# Mutating a minibinder against FtsQ/DivIB

The target is the cell division protein FtsQ/DivIB from Teredinibacter turnerae.

Target sequence: MLAFLGVLVFGINWSKGLHKIQTMVNRPVSSISVKGEFSHLTKDYLQQVVVKQMNGDFVDLDLRSMRAALEAEPWVQTANVRRIWPDRLEISIQEQKPIARWGREGFINAQGRLIDVENNSTLAGLPVFYGPRSKSNEIAQTYLATAEILSTSGFGLMGIQVDETLSWRIYLTDNVEIIIGQYDVLEKLNNFLLVYQNNLEEKKDQLARVDMRYDHGMAVSWKPKPDVPQLQASR

Its site combines a strand (G217 to W222), the preceding loop (R213 to H216), nearby R209 and D211, and a helical surface around V195.

Starting binder: MKKKKKKKLAILSFQPGSDDSVDIFIFLEDADFKGDEFKKLLKEFIKLFKKILKKNKDKTKVKEFKIINL

Modelled complex:
Amino acid sequence: MLAFLGVLVFGINWSKGLHKIQTMVNRPVSSISVKGEFSHLTKDYLQQVVVKQMNGDFVDLDLRSMRAALEAEPWVQTANVRRIWPDRLEISIQEQKPIARWGREGFINAQGRLIDVENNSTLAGLPVFYGPRSKSNEIAQTYLATAEILSTSGFGLMGIQVDETLSWRIYLTDNVEIIIGQYDVLEKLNNFLLVYQNNLEEKKDQLARVDMRYDHGMAVSWKPKPDVPQLQASR
Amino acid sequence: MKKKKKKKLAILSFQPGSDDSVDIFIFLEDADFKGDEFKKLLKEFIKLFKKILKKNKDKTKVKEFKIINL
Repeated sequence: MLAFLGVLVFGINWSKGLHKIQTMVNRPVSSISVKGEFSHLTKDYLQQVVVKQMNGDFVDLDLRSMRAALEAEPWVQTANVRRIWPDRLEISIQEQKPIARWGREGFINAQGRLIDVENNSTLAGLPVFYGPRSKSNEIAQTYLATAEILSTSGFGLMGIQVDETLSWRIYLTDNVEIIIGQYDVLEKLNNFLLVYQNNLEEKKDQLARVDMRYDHGMAVSWKPKPDVPQLQASR
Repeated sequence: MKKKKKKKLAILSFQPGSDDSVDIFIFLEDADFKGDEFKKLLKEFIKLFKKILKKNKDKTKVKEFKIINL
């Protein structure tokens, strides 16, 4: 009689132990923490993206799906999602850092990756690129090299345009346009600077256009000379 | 090898219309400019001249021609 009761009591305690272990493992998510530095994203928004992917208890969550949903967001460069036991998620986000605006809408980063958003006017101080999306990497790399070449010249880089014929135009500060054409963008920029530093620098404020669609030279056009000093008063 | 002589720059300044001013800069290197490259360069500048004259009513004037060392 006593041995039978001992087996029953041991069996009941074992079942309670298994249930306690199961409730510790199968818990709902209690909180979602978000780490990162944000200029365009919010922690609340990123939490909502993750919550939409949640389908089940903490141990059953598909973290790969959550990471993919986060990385589908335009302003997310990289995302990581991990479990913090026993019932929390941690999201780590690296936000996109644009180097330029891309056309009328969106931005581009230093790796040539497009940031597809509706409005790029919030960063109007960035240069603007126009071109085929398939050339975005080449345009970004050419911009970075061009900015380095121009760094000592006193010119700022305002934009790059690549048209449907793959012809390049570069727009500098003070409304200066450099017409490169299809080939040798960086070589032609260096040739422009060589001529500029030796012949054009004293008339920088009169410079309008430099046409470099020639193998061995350039044609420089000048702004019209004003008749009377202009202080933005009369036109 | 190519640097026995300093680069030279030919400068042609002209006024295609009353308010327009254009300077043409040509790099003069040790390369042979009497071949197809020189002919191609001349053809491109002739096309530029023709465009300017077609769009301007004023007579085009040559202001200056000079060669300098860079």

Residues numbered up to 70 belong to the binder, and higher numbers to the target. All structures and outcomes are computed, with no experimental confirmation. Each variant is made from the reference, the best design so far, and its mutations carry forward only if it improves on that design.

## D23->P, F27->L, L41->F

Problem: Is this variant predicted to bind worse?

Solution: Yes, worse. In the reference, D23 and F27 form backbone hydrogen bonds with target V220 and H216. The variant cannot be placed reliably. Proline lacks a backbone NH and may disturb strand pairing, though its effect is not isolated.

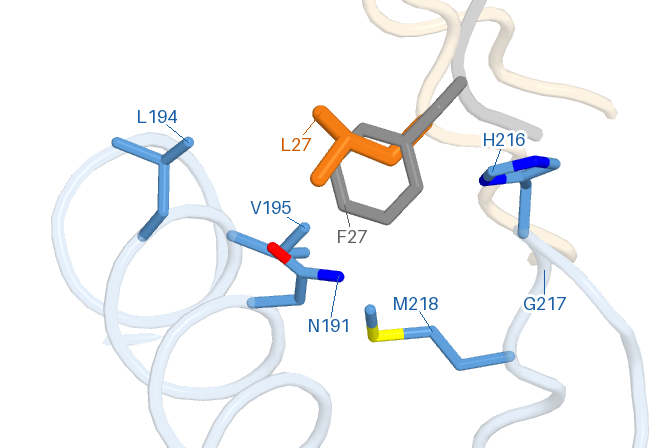
F27->L near N191, V195 and H216, with the old side chain gray, the new orange and target residues blue. Dashes in these pictures mark polar contacts in a single prediction; only those that persist from model to model count as bonds in the text.

## L9->K, L12->I, F27->L

Problem: I'm considering ordering this variant. Is predicted binding better or worse?

Solution: Far worse. No dependable pose emerges. L9 originally rests against target V195, a hydrophobic neighbor that may suit charged lysine poorly.

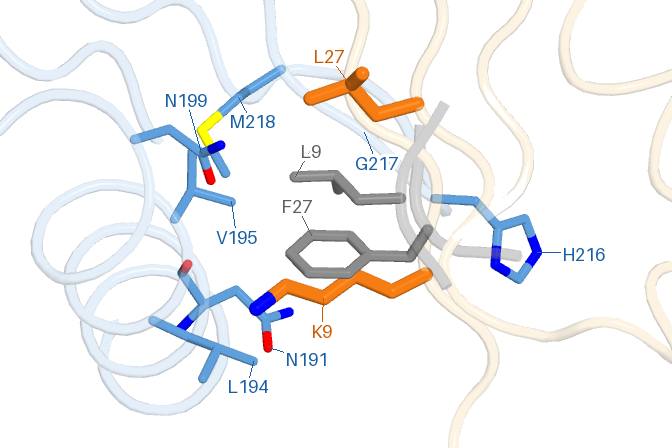
F27->L and L9->K overlaid on the earlier pose, near V195 and H216.

## E37->D, E44->L, L48->I

Problem: Could you check whether these mutations make a stronger predicted partner?

Solution: No, an equivalent one. Position 44 keeps its contact with target Y214, I48 moves against that ring, and position 37 stays uninvolved. The reference stands.

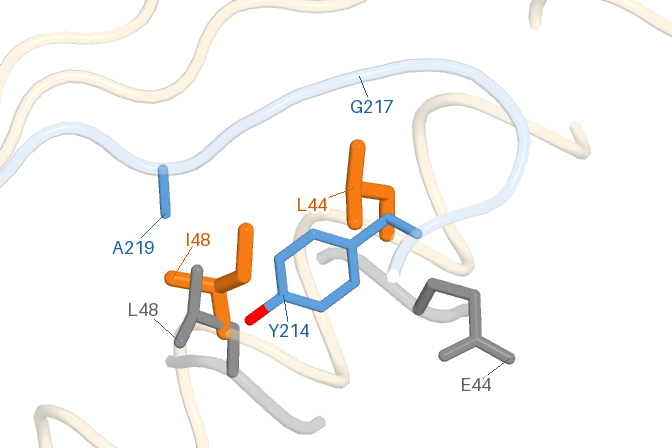
E44->L and L48->I near Y214, with the old binder overlaid on the new pose.

## S21->V, V22->M, F33->Y

Problem: True or false: predicted binding changes very little.

Solution: True. Position 21 bonds to target W222 through its backbone, which valine preserves. Position 22 still only grazes the target strand, and 33 makes no lasting contact.

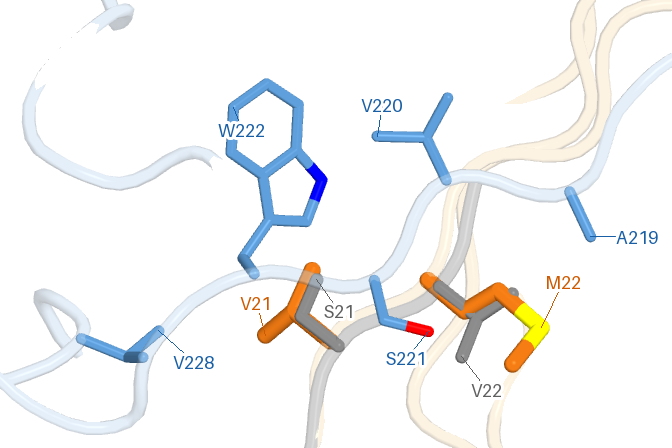
S21->V and V22->M beside V220, S221 and W222.

## L9->N, I26->V, F33->L

Problem: Is this variant expected to bind worse?

Solution: Yes, far worse. Its placement is uncertain. Of the replaced residues, only L9 has a substantial target contact, so putting a polar group beside V195 is again a plausible cause.

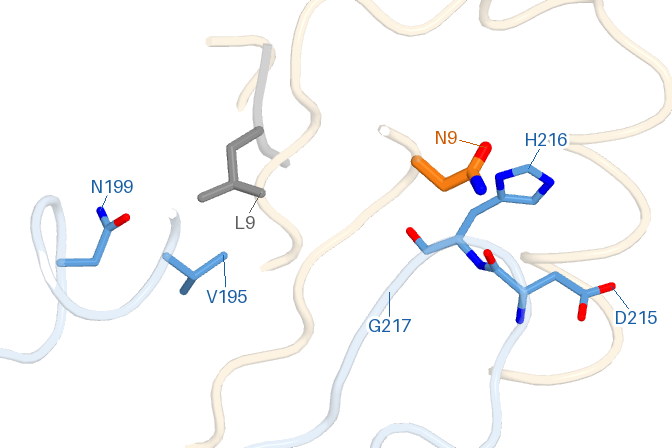
L9->N overlaid on the earlier pose, near V195 and N199.

## L48->D, F49->Y, L53->Y

Problem: Before I order this variant, should I expect better or worse binding?

Solution: Better; predicted binding improves, and this becomes the reference. These positions previously made little or no contact. Now D48 meets target Y214, Y49 lies against Y214 and A219, and Y53 touches R209 while hydrogen bonding to D211 and R213. Tyrosine's ring and hydroxyl plausibly suit this partly polar patch. Binder F45 and I52 also gain contacts, although S21 loses its backbone bond.

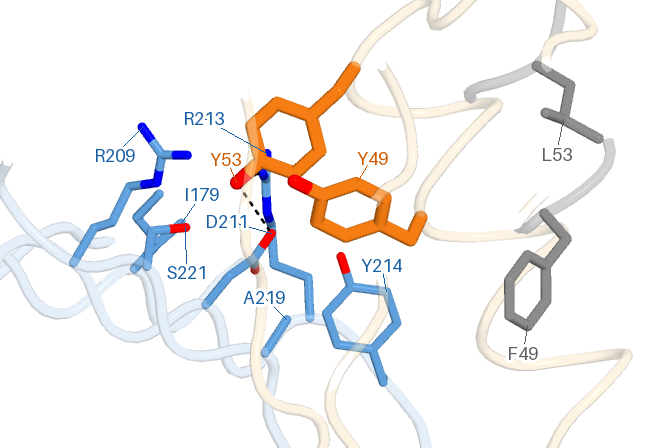
L53->Y and F49->Y near D211, R213 and Y214, with the old binder overlaid on the new pose.

## D23->E, I24->V, L70->R

Problem: Do these mutations give the target a stronger predicted partner?

Solution: No, a weaker one. E23 keeps the backbone bond to target V220 but loses the hydrogen bond to W222, perhaps because glutamate is too long. Binder Y53 also loses its bond to R213.

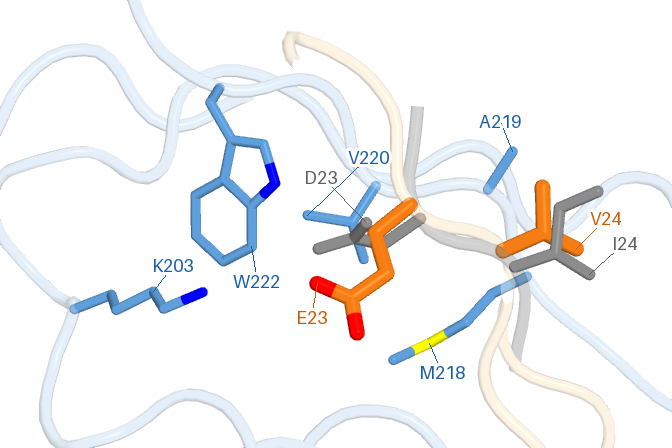
D23->E and I24->V near A219, V220 and W222.

## I26->Y, F27->P, F45->K

Problem: True or false: these mutations barely alter predicted binding.

Solution: False; it deteriorates sharply. No convincing complex emerges. Proline may disrupt the backbone bond to target H216, while lysine replaces a ring that covered Y214 and G217 to A219.

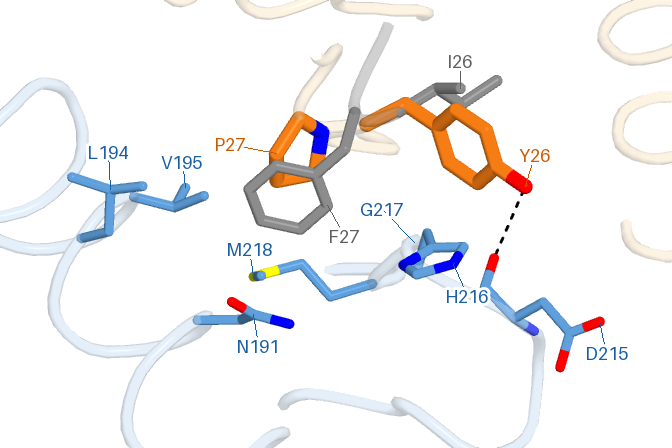
F27->P and I26->Y near V195, H216 and G217.

## K6->R, I24->F, Y53->M

Problem: Is this variant predicted to bind worse than the reference?

Solution: Yes, worse. M53 loses tyrosine's contacts with target R209, D211 and R213, and binder Y49 and I52 release Y214. F24 gains contact with A219, apparently too little to compensate.

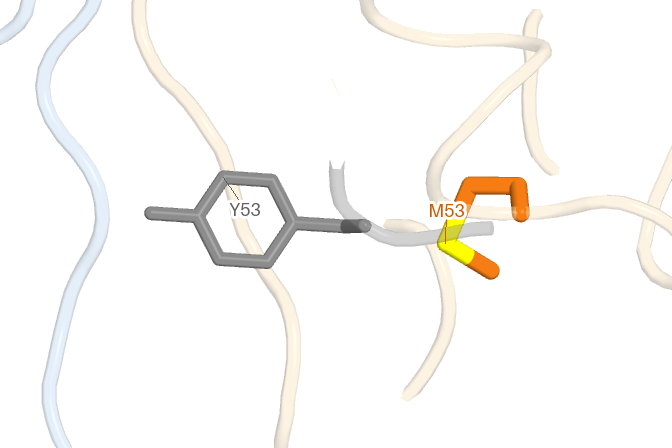
Y53->M, with the old binder overlaid on the new pose and no target residue close enough to draw.

## I11->K, F25->D, I52->Y

Problem: I might order this variant. Is its modelled binding better or worse?

Solution: Far worse. It has no trustworthy pose. F25 normally sits among target V195, N199, L200, M218 and V220, and burying aspartate in that mostly hydrophobic patch is probably costly.

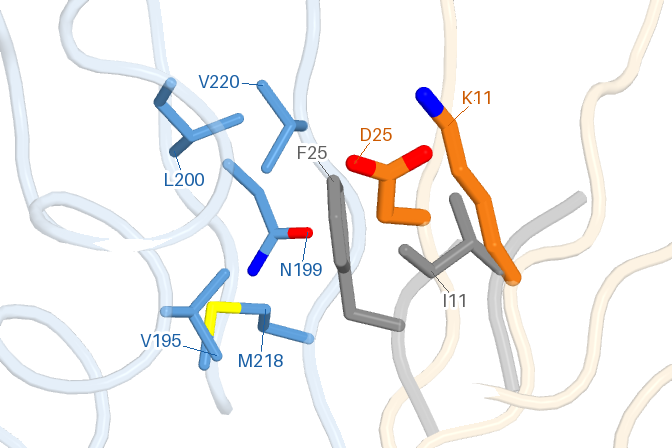
F25->D and I11->K overlaid on the earlier pose, near V195, N199 and M218.

## K6->Y, F27->L, K55->E

Problem: Could you check whether this variant is a stronger predicted partner?

Solution: Yes, a far stronger one, and it becomes the reference. Where K6 made no lasting contact, Y6 leans on target H216 and hydrogen bonds to it. L27 gives up G217 and M218 but keeps N191, V195 and the backbone bond to H216. E55 stays off the interface. Y6 is the likeliest contributor, though it is not tested alone. Leucine is evidently tolerated at 27 here, suggesting that its earlier setbacks involve the accompanying mutations.

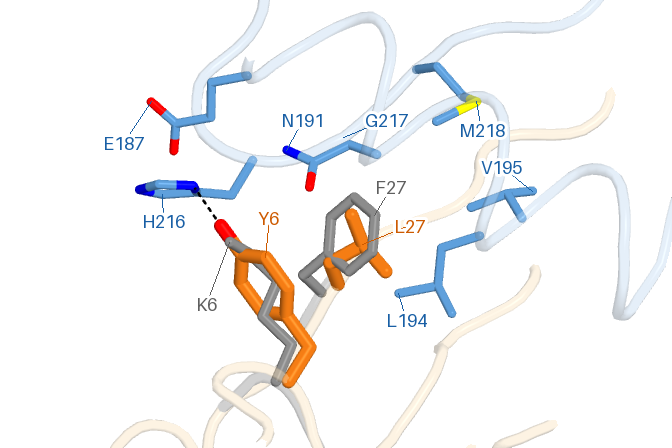
F27->L and K6->Y near N191, V195 and H216.

## D19->Y, D23->F, F45->W

Problem: True or false: predicted binding stays close to the reference's.

Solution: False; it deteriorates. F23 touches target W222 but cannot supply aspartate's hydrogen bond, and Y6 loses its bond to H216. These losses may outweigh the new bond from W45 to the backbone of D215.

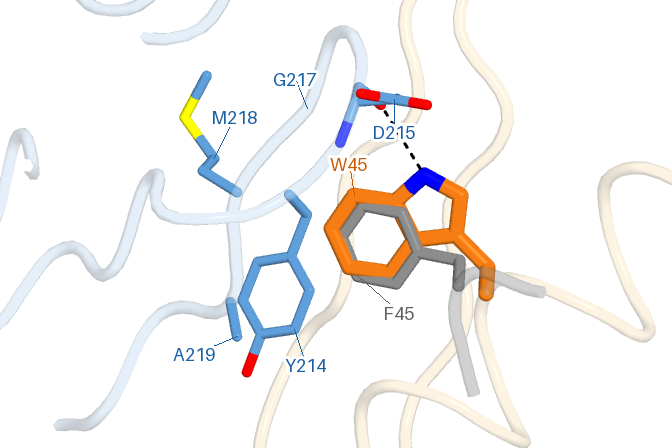
F45->W near Y214, D215 and M218.

## F45->V, I52->Q, L70->V

Problem: Should we expect this variant to bind worse?

Solution: Yes, far worse. The smaller V45 touches target Y214 and A219 but no longer G217 or M218. Q52 leaves R213 and Y214, and binder D48 and Y49 also lose Y214, suggesting a loosened helix contact.

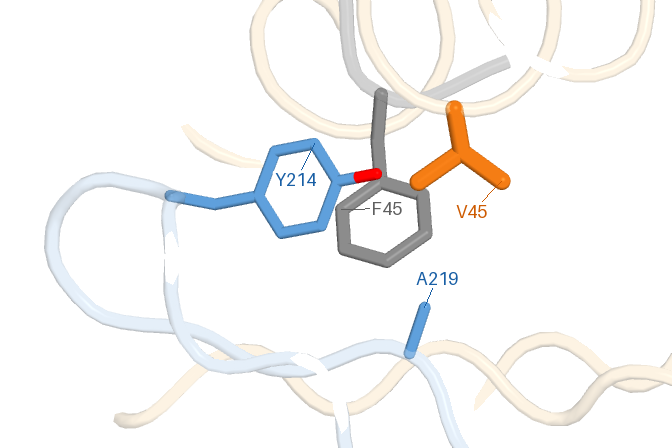
F45->V near Y214 and A219, with the old binder overlaid on the new pose.

## I26->F, F45->K, I68->V

Problem: If I order this variant, is better or worse binding predicted?

Solution: Worse; predicted binding drops steeply. K45 loses phenylalanine's contacts with target Y214, G217 and M218. Positions 26 and 68 remain marginal, making the lost ring the likeliest cause.

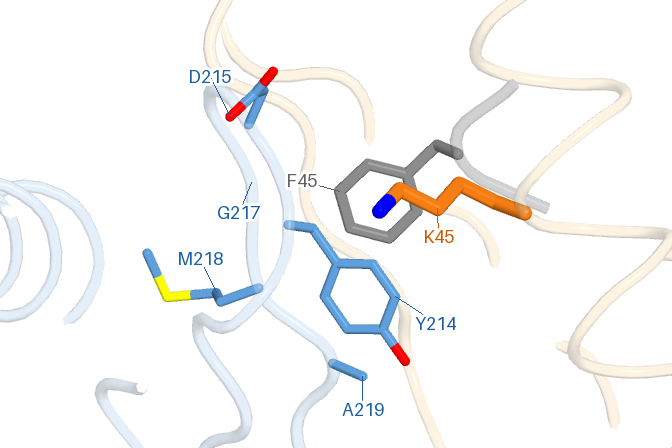
F45->K near Y214, G217 and M218.

## D23->S, F45->I, Y53->Q

Problem: Does the target gain a stronger predicted partner here?

Solution: No, a much weaker one. S23 preserves the hydrogen bonds to target V220 and W222, but I45 and Q53 disengage, and Y6 loses H216. Hydrophobicity alone seems insufficient at 45.

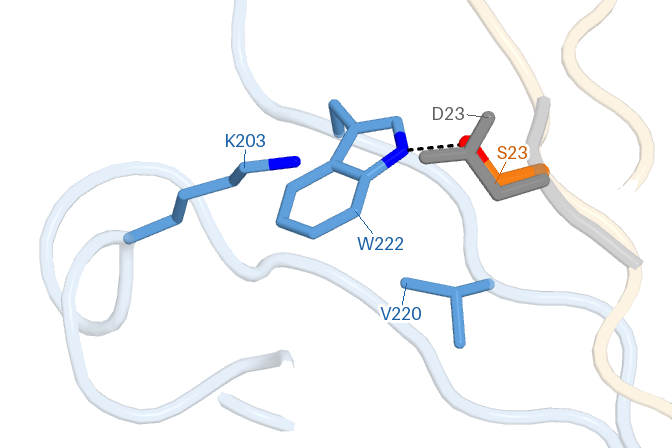
D23->S near K203, V220 and W222.

## D23->P, F45->K, I52->L

Problem: True or false: these mutations have little effect on predicted binding.

Solution: False; it deteriorates greatly. P23 retains a backbone bond to target V220 but loses the bond to W222. K45 trades ring packing for a bond to the D215 backbone, and Y53 releases D211. New hydrogen bonds from D48 and Y49 apparently cannot compensate.

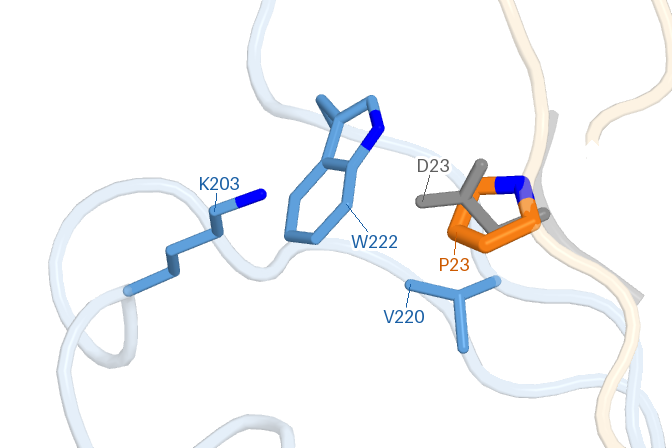
D23->P near K203, V220 and W222.

## I24->E, F45->K, Y49->E

Problem: Is this variant predicted to bind worse?

Solution: Yes, far worse. E24 only brushes target A219, where isoleucine packed, and K45 and E49 both lose Y214. Charged side chains seem poor substitutes on this largely nonpolar surface.

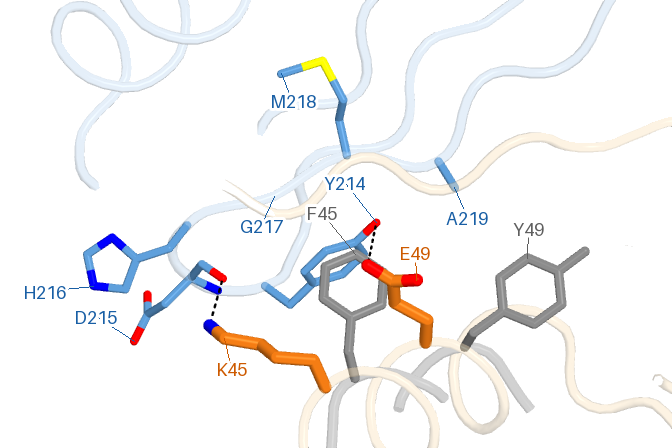
F45->K and Y49->E near Y214, M218 and A219.

## L9->Y, D23->N, I68->V

Problem: I'm weighing an order for this variant. Is predicted binding better or worse?

Solution: Far worse. N23 loses the hydrogen bond to target W222, and L27 loses V195. However, Y9 keeps V195 and adds N198 and N199, so the contacts do not fully explain so large a drop.

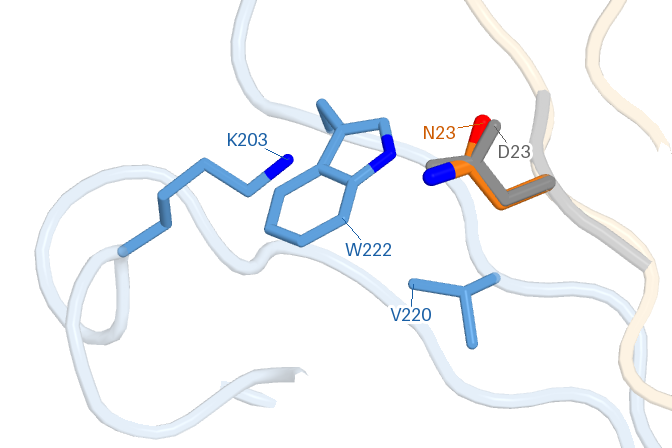
D23->N near K203, V220 and W222.

## What the target wants

The best design carries K6->Y, F27->L, L48->D, F49->Y, L53->Y and K55->E, and is predicted to bind far better than the start.

Final binder: MKKKKYKKLAILSFQPGSDDSVDIFILLEDADFKGDEFKKLLKEFIKDYKKIYKENKDKTKVKEFKIINL

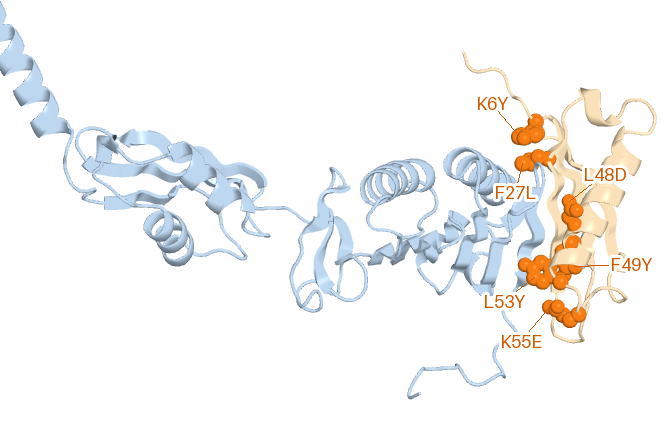
The final complex, with the target pale blue, the binder pale orange and mutated side chains as orange spheres.

The predictions favor a binder strand whose backbone at 21, 23, 25 and 27 pairs with target W222, V220, M218 and H216. They favor aspartate at 23 for its bond to W222, phenylalanine at 25 in the hydrophobic patch, and nonpolar side chains such as leucine at 9 and 27 against V195.

On the binder helix, they favor F45, Y49 and I52 gathered around target Y214. In the loops, they favor tyrosines at 6 and 53, which both pack against and hydrogen bond to H216 and D211, respectively.

Because the mutations come in groups, individual preferences remain inferences. With that caution, the predictions argue against proline in the pairing strand, polar replacements at 9, charges at 24, 25, 45 or 49, and removing the aromatic ring at 45 or 53.